Engineer: The binder covers a mostly helical surface of RNA polymerase subunit sigma-70 from Flavobacterium, where hydrophobic side chains lie among charged ones.

The target is: MTQSDFIAIINPLRSKMFRFAKRLLISNEEAEDATQEVIMKLWAMNERLNEYRSIEALAMTMTKNYCLDQLKSNRATKHLQIVHNDFAIHGKDYQKDLESSDSLKWIGRIVNQLPEQQKLVLHMRDIEHYEFAQIAEILDITEVTARVTLNRARKTIKEQIIKTHQYGTA

The starting minibinder is: SEREEYVREILDGGVFPAIRDLDPDELRAFVRSVLRGISDPELKRAFVRVLAAKFERYDDSPETREKVRIVEEALA

Predicted complex (target, then binder):
């Protein structure tokens, strides 16, 4: 595979890998590092890439595994992830949003606090529009598990929204 | 706009699929609660505009048209 061929395959995947990594890692810097590290590993595989049916599925699987390992390492450093989702939008814009949008900030946190598998299935289906067969392959789960996990993620978000903002309707 | 994009990122980040099936009373309570927590009038308008647009694109059922009305009326 030529360098030009590799770049043509990777360029459309780079943004998907970054958004996926950012969903788990929250930090732009960590998500970019994850994306670049996986791309370097894919490049080092060279002709072995021909052994794979889908380079996209491989890249996303490798991104998933890198991010999960990174989260394990981050947990070992004992940091609390409380307000990092406020930081994730734009450096310039987050100050305005923090001052004027406490309700929106709370809503954004609900998604980031989901269990990791729920966040991944939600992201892949509802944000990136992957088919359930692709989700099942990349996450190494059944399609049934992917559908159940998605429904559970959506219900959790709905319940948290109602609980956080429950006011006198019923 | 920057405010609309911020709202869109939150709603598209999994929130809209979770709230689209709220009944009208639940939706009204949610929208009013969010708007009370926003001090910036432009951000309030952005929230209403983006959320109403999300419902309009979702389907054209009478139930969804009522939800659009609920969202739009919450600012008035």
């Amino acid at each position: 595979m030529t360098q030009s061929d590799f770049i043509a395959i990777i360029n459309p995947l780079r943004s998907k890998m970054f958004r996926f990594a950012k969903r788990l890692l929250i930090s732009n810097e960590e998500a970019e590092d994850a994306t670049q590290e996986v791309i370097m590993k894919l490049w080092a595989m060279n002709e072995r890439l021909n052994e794979y049916r889908s380079i996209e599925a491989l890249a996303m699987t490798m991104t998933k595994n890198y991010c999960l390992d990174q989260l394990k390492s981050n947990r070992a450093t004992k940091h609390l992830q409380i307000v990092h989702n406020d930081f994730a939008i734009h450096g310039k814009d987050y100050q305005k949003d923090l001052e004027s949008s406490d309700s929106l900030k709370w809503i954004g946190r609900i998604v980031n606090q989901l269990p990791e598998q729920q966040k991944l299935v939600l992201h892949m289906r509802d944000i990136e529009h992957y088919e359930f067969a692709q989700i099942a392959e990349i996450l190494d789960i059944t399609e049934v598990t992917a559908r159940v996990t998605l429904n559970r993620a959506r219900k959790t978000i709905k319940e948290q929204i109602i609980k956080t903002h429950q006011y006198g309707t019923a | 706009s920057e405010r609309e994009e911020y709202v869109r990122e939150i709603l598209d980040g999994g929130v809209f699929p979770a709230i689209r099936d709220l009944d009208p009373d639940e939706l009204r309570a949610f929208v009013r609660s969010v708007l009370r927590g926003i001090s910036d009038p432009e951000l309030k308008r952005a929230f209403v505009r983006v959320l109403a647009a999300k419902f309009e694109r979702y389907d054209d059922s009478p139930e969804t048209r009522e939800k659009v009305r609920i969202v739009e009326e919450a600012l008035a």

Analyst: That surface includes the target's L104, I107, I157 and I161, with D126, R154, K158 and H165 nearby. All structures here, and all verdicts on whether binding rises, falls or holds, are computed rather than measured.

Engineer: What does E9W/G14V/E26D do to the binder?

Analyst: Computed binding goes down sharply. Originally E9 has no stable contact, loop residue G14 grazes the target's L122 and I157, and E26 grazes K158 and I162. The variant cannot be placed reliably on the target, so contacts offer no explanation.

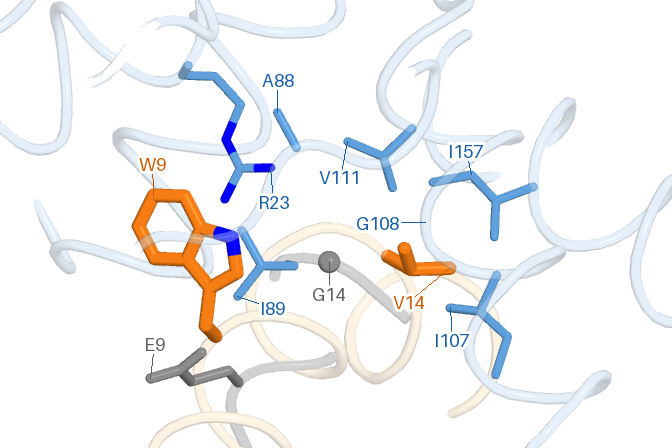
G14V and E9W near target R23, I107 and V111, with old side chains gray, new ones orange and target residues blue. These views use one predicted model apiece and draw its polar contacts as dashes; the text goes by what most predictions agree on, which may be fewer bonds.

Engineer: And F30Y, in helix 3?

Analyst: It is computed to be unfavorable. F30 rests against the target's I107, I161 and H165, while tyrosine keeps only the isoleucines. Its hydroxyl may be poorly accommodated in such nonpolar surroundings.

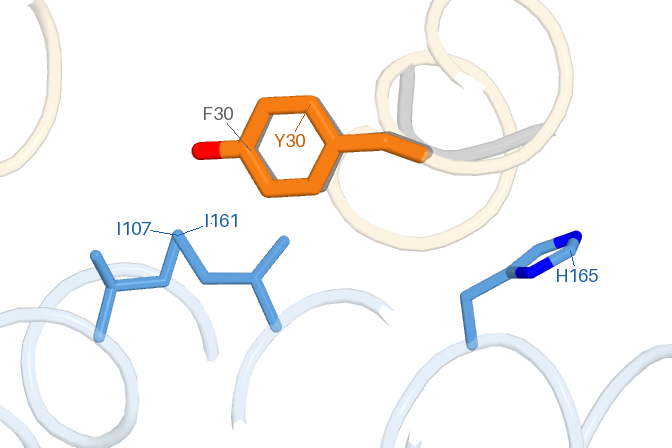
F30Y with target I107, I161 and H165.

Engineer: What about E26G, in the same helix?

Analyst: Predicted affinity decreases. Glutamate's faint contacts with the target's K158 and I162 vanish, although binder S39 gains a hydrogen bond to the backbone of target S100. Glycine may loosen the helix, and it removes a negative charge near the lysine.

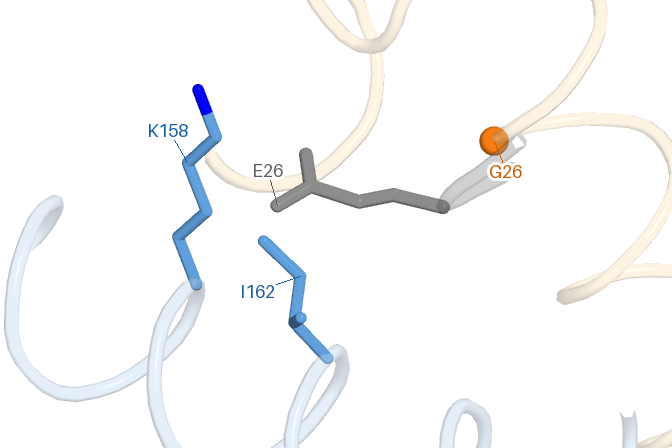
E26G with target K158 and I162.

Engineer: How does G13V/G14F/S33K fare?

Analyst: It is far inferior by the score. Where the glycines only skimmed the target, V13 meets R23 and F14 meets R23, G108 and V111. K33 lies against W106 and T164, giving up serine's hydrogen bond to H165. Perhaps the turn after helix 1 needs glycine's flexibility, but no mutation is isolated.

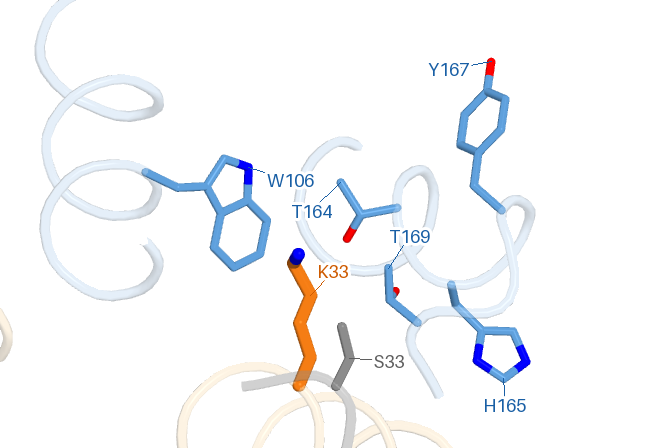
S33K with target W106, T164, H165 and Y167.

Engineer: What about E2D, in helix 1?

Analyst: Computed binding is essentially unchanged. Neither acid makes a lasting contact with the target.

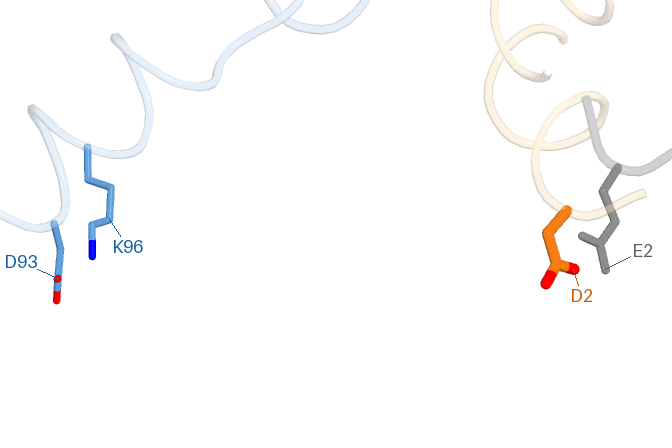
E2D with target D93 and K96.

Engineer: And I10T, further along that helix?

Analyst: Predicted affinity increases, making this the incumbent. Isoleucine contacts the target's L104 and I107, threonine only I107. Elsewhere, binder V15 gains I157 and L22 gains I161, while I38 loses L104. A smaller side chain may let the binder settle differently, though the contacts don't establish that.

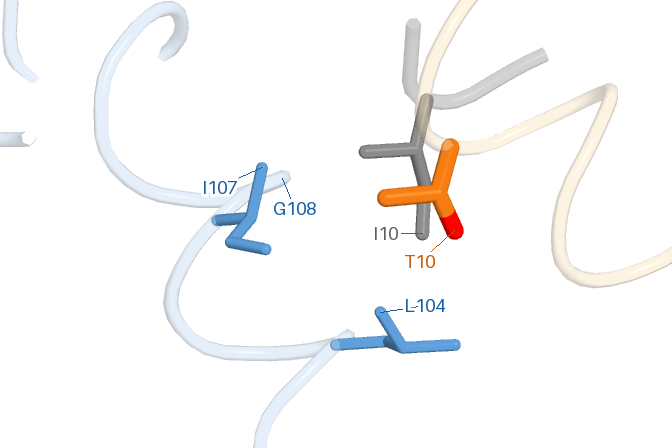
I10T with target L104, I107 and G108.

Engineer: What comes of adding Y6R/A18V/I38L?

Analyst: The variant is superior by the score and becomes the incumbent. R6 keeps tyrosine's contact with the target's L104 and adds a salt bridge to D102, despite the like-charged K105 nearby. V18, in helix 2, adds R154 to alanine's contacts with I157 and K158. Loop residue L38 sits against S103, which isoleucine only brushed.

The binder also gains a backbone hydrogen bond from G37 to S103 and a contact from V7 to L104, while V15 loses I157 and L22 loses I162. Charge pairing and fuller packing plausibly help, but the credit cannot be divided.

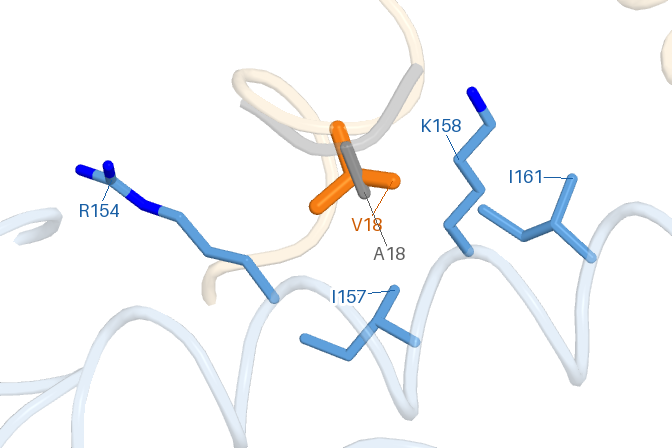
A18V with target R154, I157, K158 and I161.

Engineer: How does R6K/F30I/V34F compare?

Analyst: Computed binding goes down. K6 pairs with the target's D97 instead of D102 and leaves L104. I30 trades I107 for H165, while F34 adds L104 but loses valine's backbone hydrogen bond to S103. The backbone pairing of binder G37 with S103 also goes. Helix 3 may be displaced, though any of the three could be responsible.

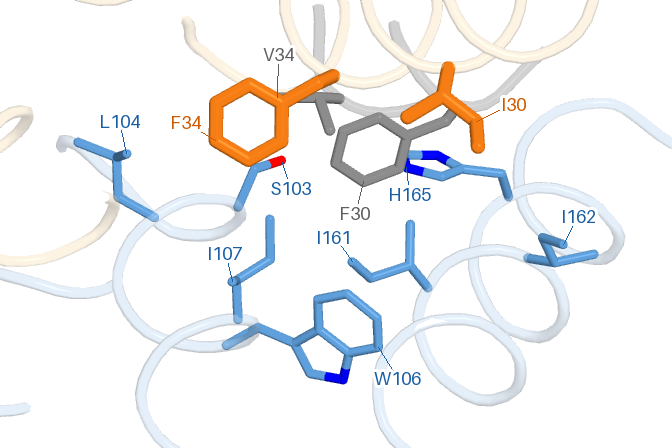
V34F and F30I with target S103, L104, I107, I161 and H165.

Engineer: What about T10W/G37S/L38N?

Analyst: Predicted affinity decreases steeply. W10 keeps the target's L104 and I107, both touched by threonine in the incumbent, and hydrogen-bonds to the L104 backbone. However, S37 lacks glycine's bonds to S103, N38 loses leucine's contact there, and binder V34 loses its bond too. Releasing S103 is a plausible cause.

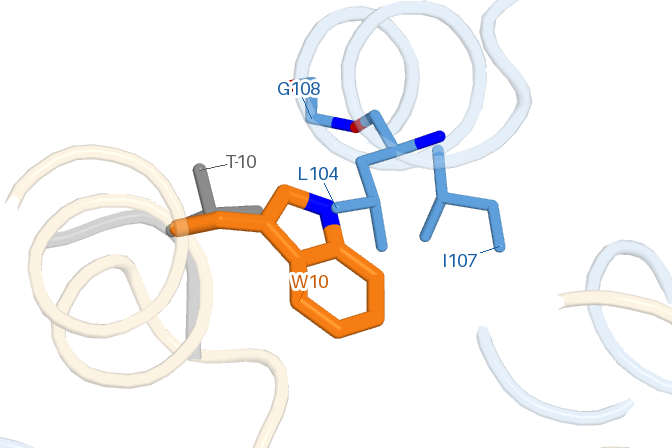
T10W with target L104, I107 and G108.

Engineer: Does E2A matter?

Analyst: It is computed to be neutral. Alanine, like glutamate, stays clear of the target, so this charge seems dispensable.

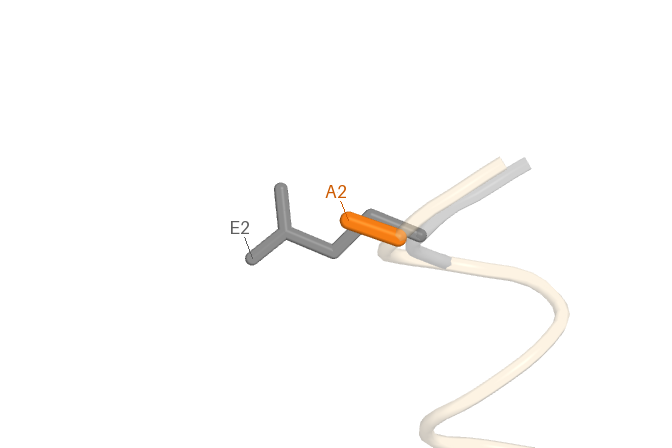
E2A, with no target residue close enough to draw.

Engineer: And A76Q, at the binder's C-terminus?

Analyst: Predicted affinity holds about level. Neither residue engages the target.

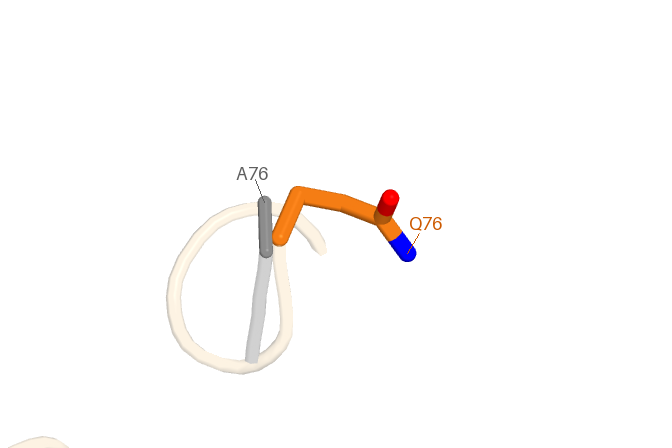
A76Q, with no target residue in range.

Engineer: What does V18Q do?

Analyst: It roughly ties the incumbent by the score. Glutamine covers the target's R154, I157 and K158, as valine does, so this partly charged patch seems to accept a polar residue. Binder E26 loses a salt bridge to K158 and P17 leaves D126, but new contacts, including V15 with I157, may compensate.

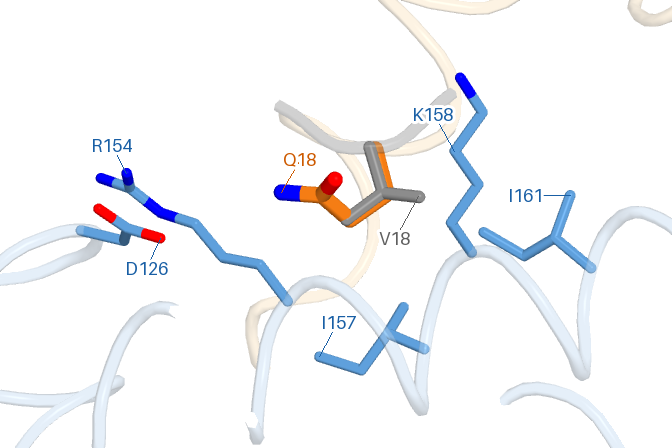
V18Q with target R154, I157 and K158.

Engineer: And G37S alone, at the end of helix 3?

Analyst: Computed binding stays about the same. Glycine bonds to the target's S103 through its backbone, and serine also hydrogen-bonds to that residue, although binder V34 loses its own bond. The earlier drop with T10W/G37S/L38N therefore probably requires one or both of the other mutations.

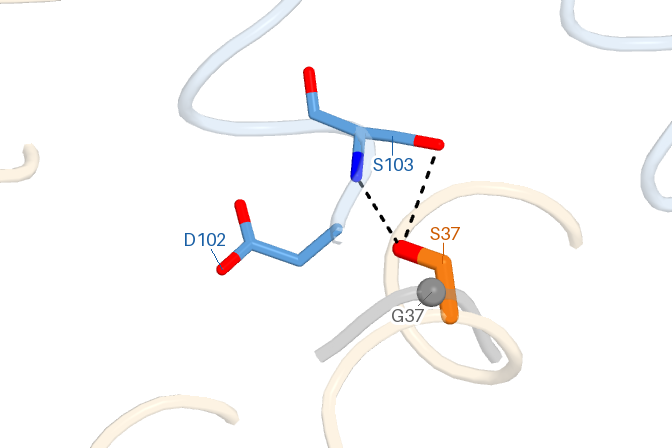
G37S with target D102 and S103.

Engineer: What about A29D, in that same helix?

Analyst: Predicted affinity hardly moves. Alanine leans on the target's H165 and aspartate only grazes it, suggesting that this contact contributes little.

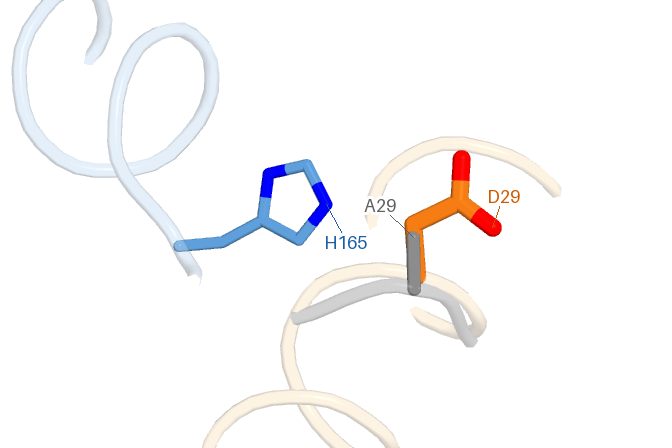
A29D with target H165.

Engineer: How does S33G/V34I/F47Q fare?

Analyst: It is computed to be strongly unfavorable. G33 keeps only H165 among serine's light contacts with the target. I34 loses valine's hydrogen bond to S103 and its packing on I107, and binder G37 and L38 lose interactions with S103. Q47, in helix 4, still meets L104, but puts a polar amide where phenylalanine offered a nonpolar ring. Each mutation could contribute.

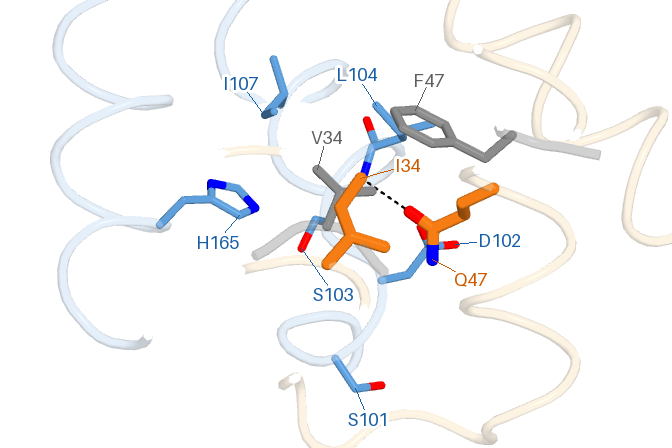
V34I and F47Q with target S103, L104 and I107.

Engineer: And P17W/F30L/L43Y?

Analyst: Computed binding goes down by a wide margin. W17 keeps proline's contact with the target's D126 and adds a hydrogen bond to its backbone, while Y43 stays on L104 as leucine did. L30 exchanges I107 for H165, and binder G37 loses its backbone pairing with S103. Those losses echo R6K/F30I/V34F, though F30L is not isolated.

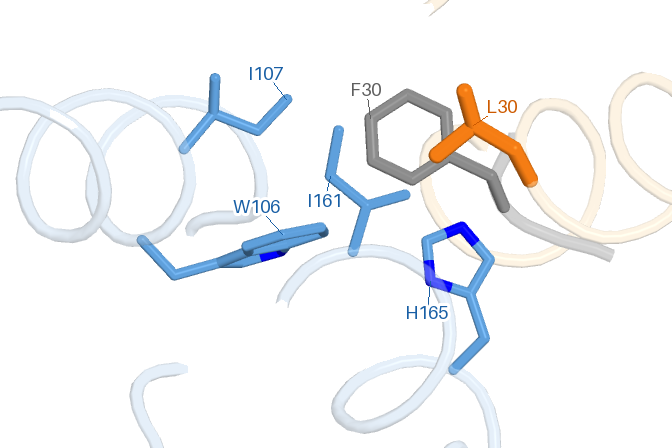
F30L with target W106, I107, I161 and H165.

Engineer: Which design is best overall?

Analyst: The one carrying Y6R/I10T/A18V/I38L, which is far superior to the start by the score and has a confidently modelled interface.

Its sequence is: SEREERVRETLDGGVFPVIRDLDPDELRAFVRSVLRGLSDPELKRAFVRVLAAKFERYDDSPETREKVRIVEEALA

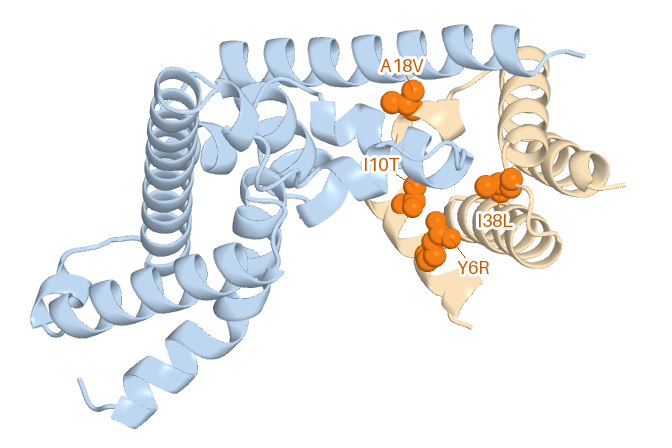
The whole final complex, with the target pale blue, the binder pale orange and side chains that differ from the start as orange spheres.

Engineer: So what does this target want from a binder?

Analyst: The predictions favor mostly nonpolar cover for the target's L104, I107 and I161, from binder V7, V15, F30, V34, L43 and F47, with threonine preferred over isoleucine at position 10. They also favor hydrogen bonds to the target's S103 from the end of helix 3, where position 37 takes glycine or serine.

At the edges, the best design pairs R6 with target D102 and E26 with K158, and sets L38 against S103, although R6 and L38 are supported only jointly with V18. Position 18 accepts valine or glutamine, and positions 2, 29 and 76 tolerate the changes tried.

The predictions argue against tyrosine at 30 and glycine at 26. On the weaker evidence of combined mutations, they also discourage replacing G13 or G14 with larger residues, enlarging V34, or swapping F30 for an aliphatic side chain that leaves the target's I107.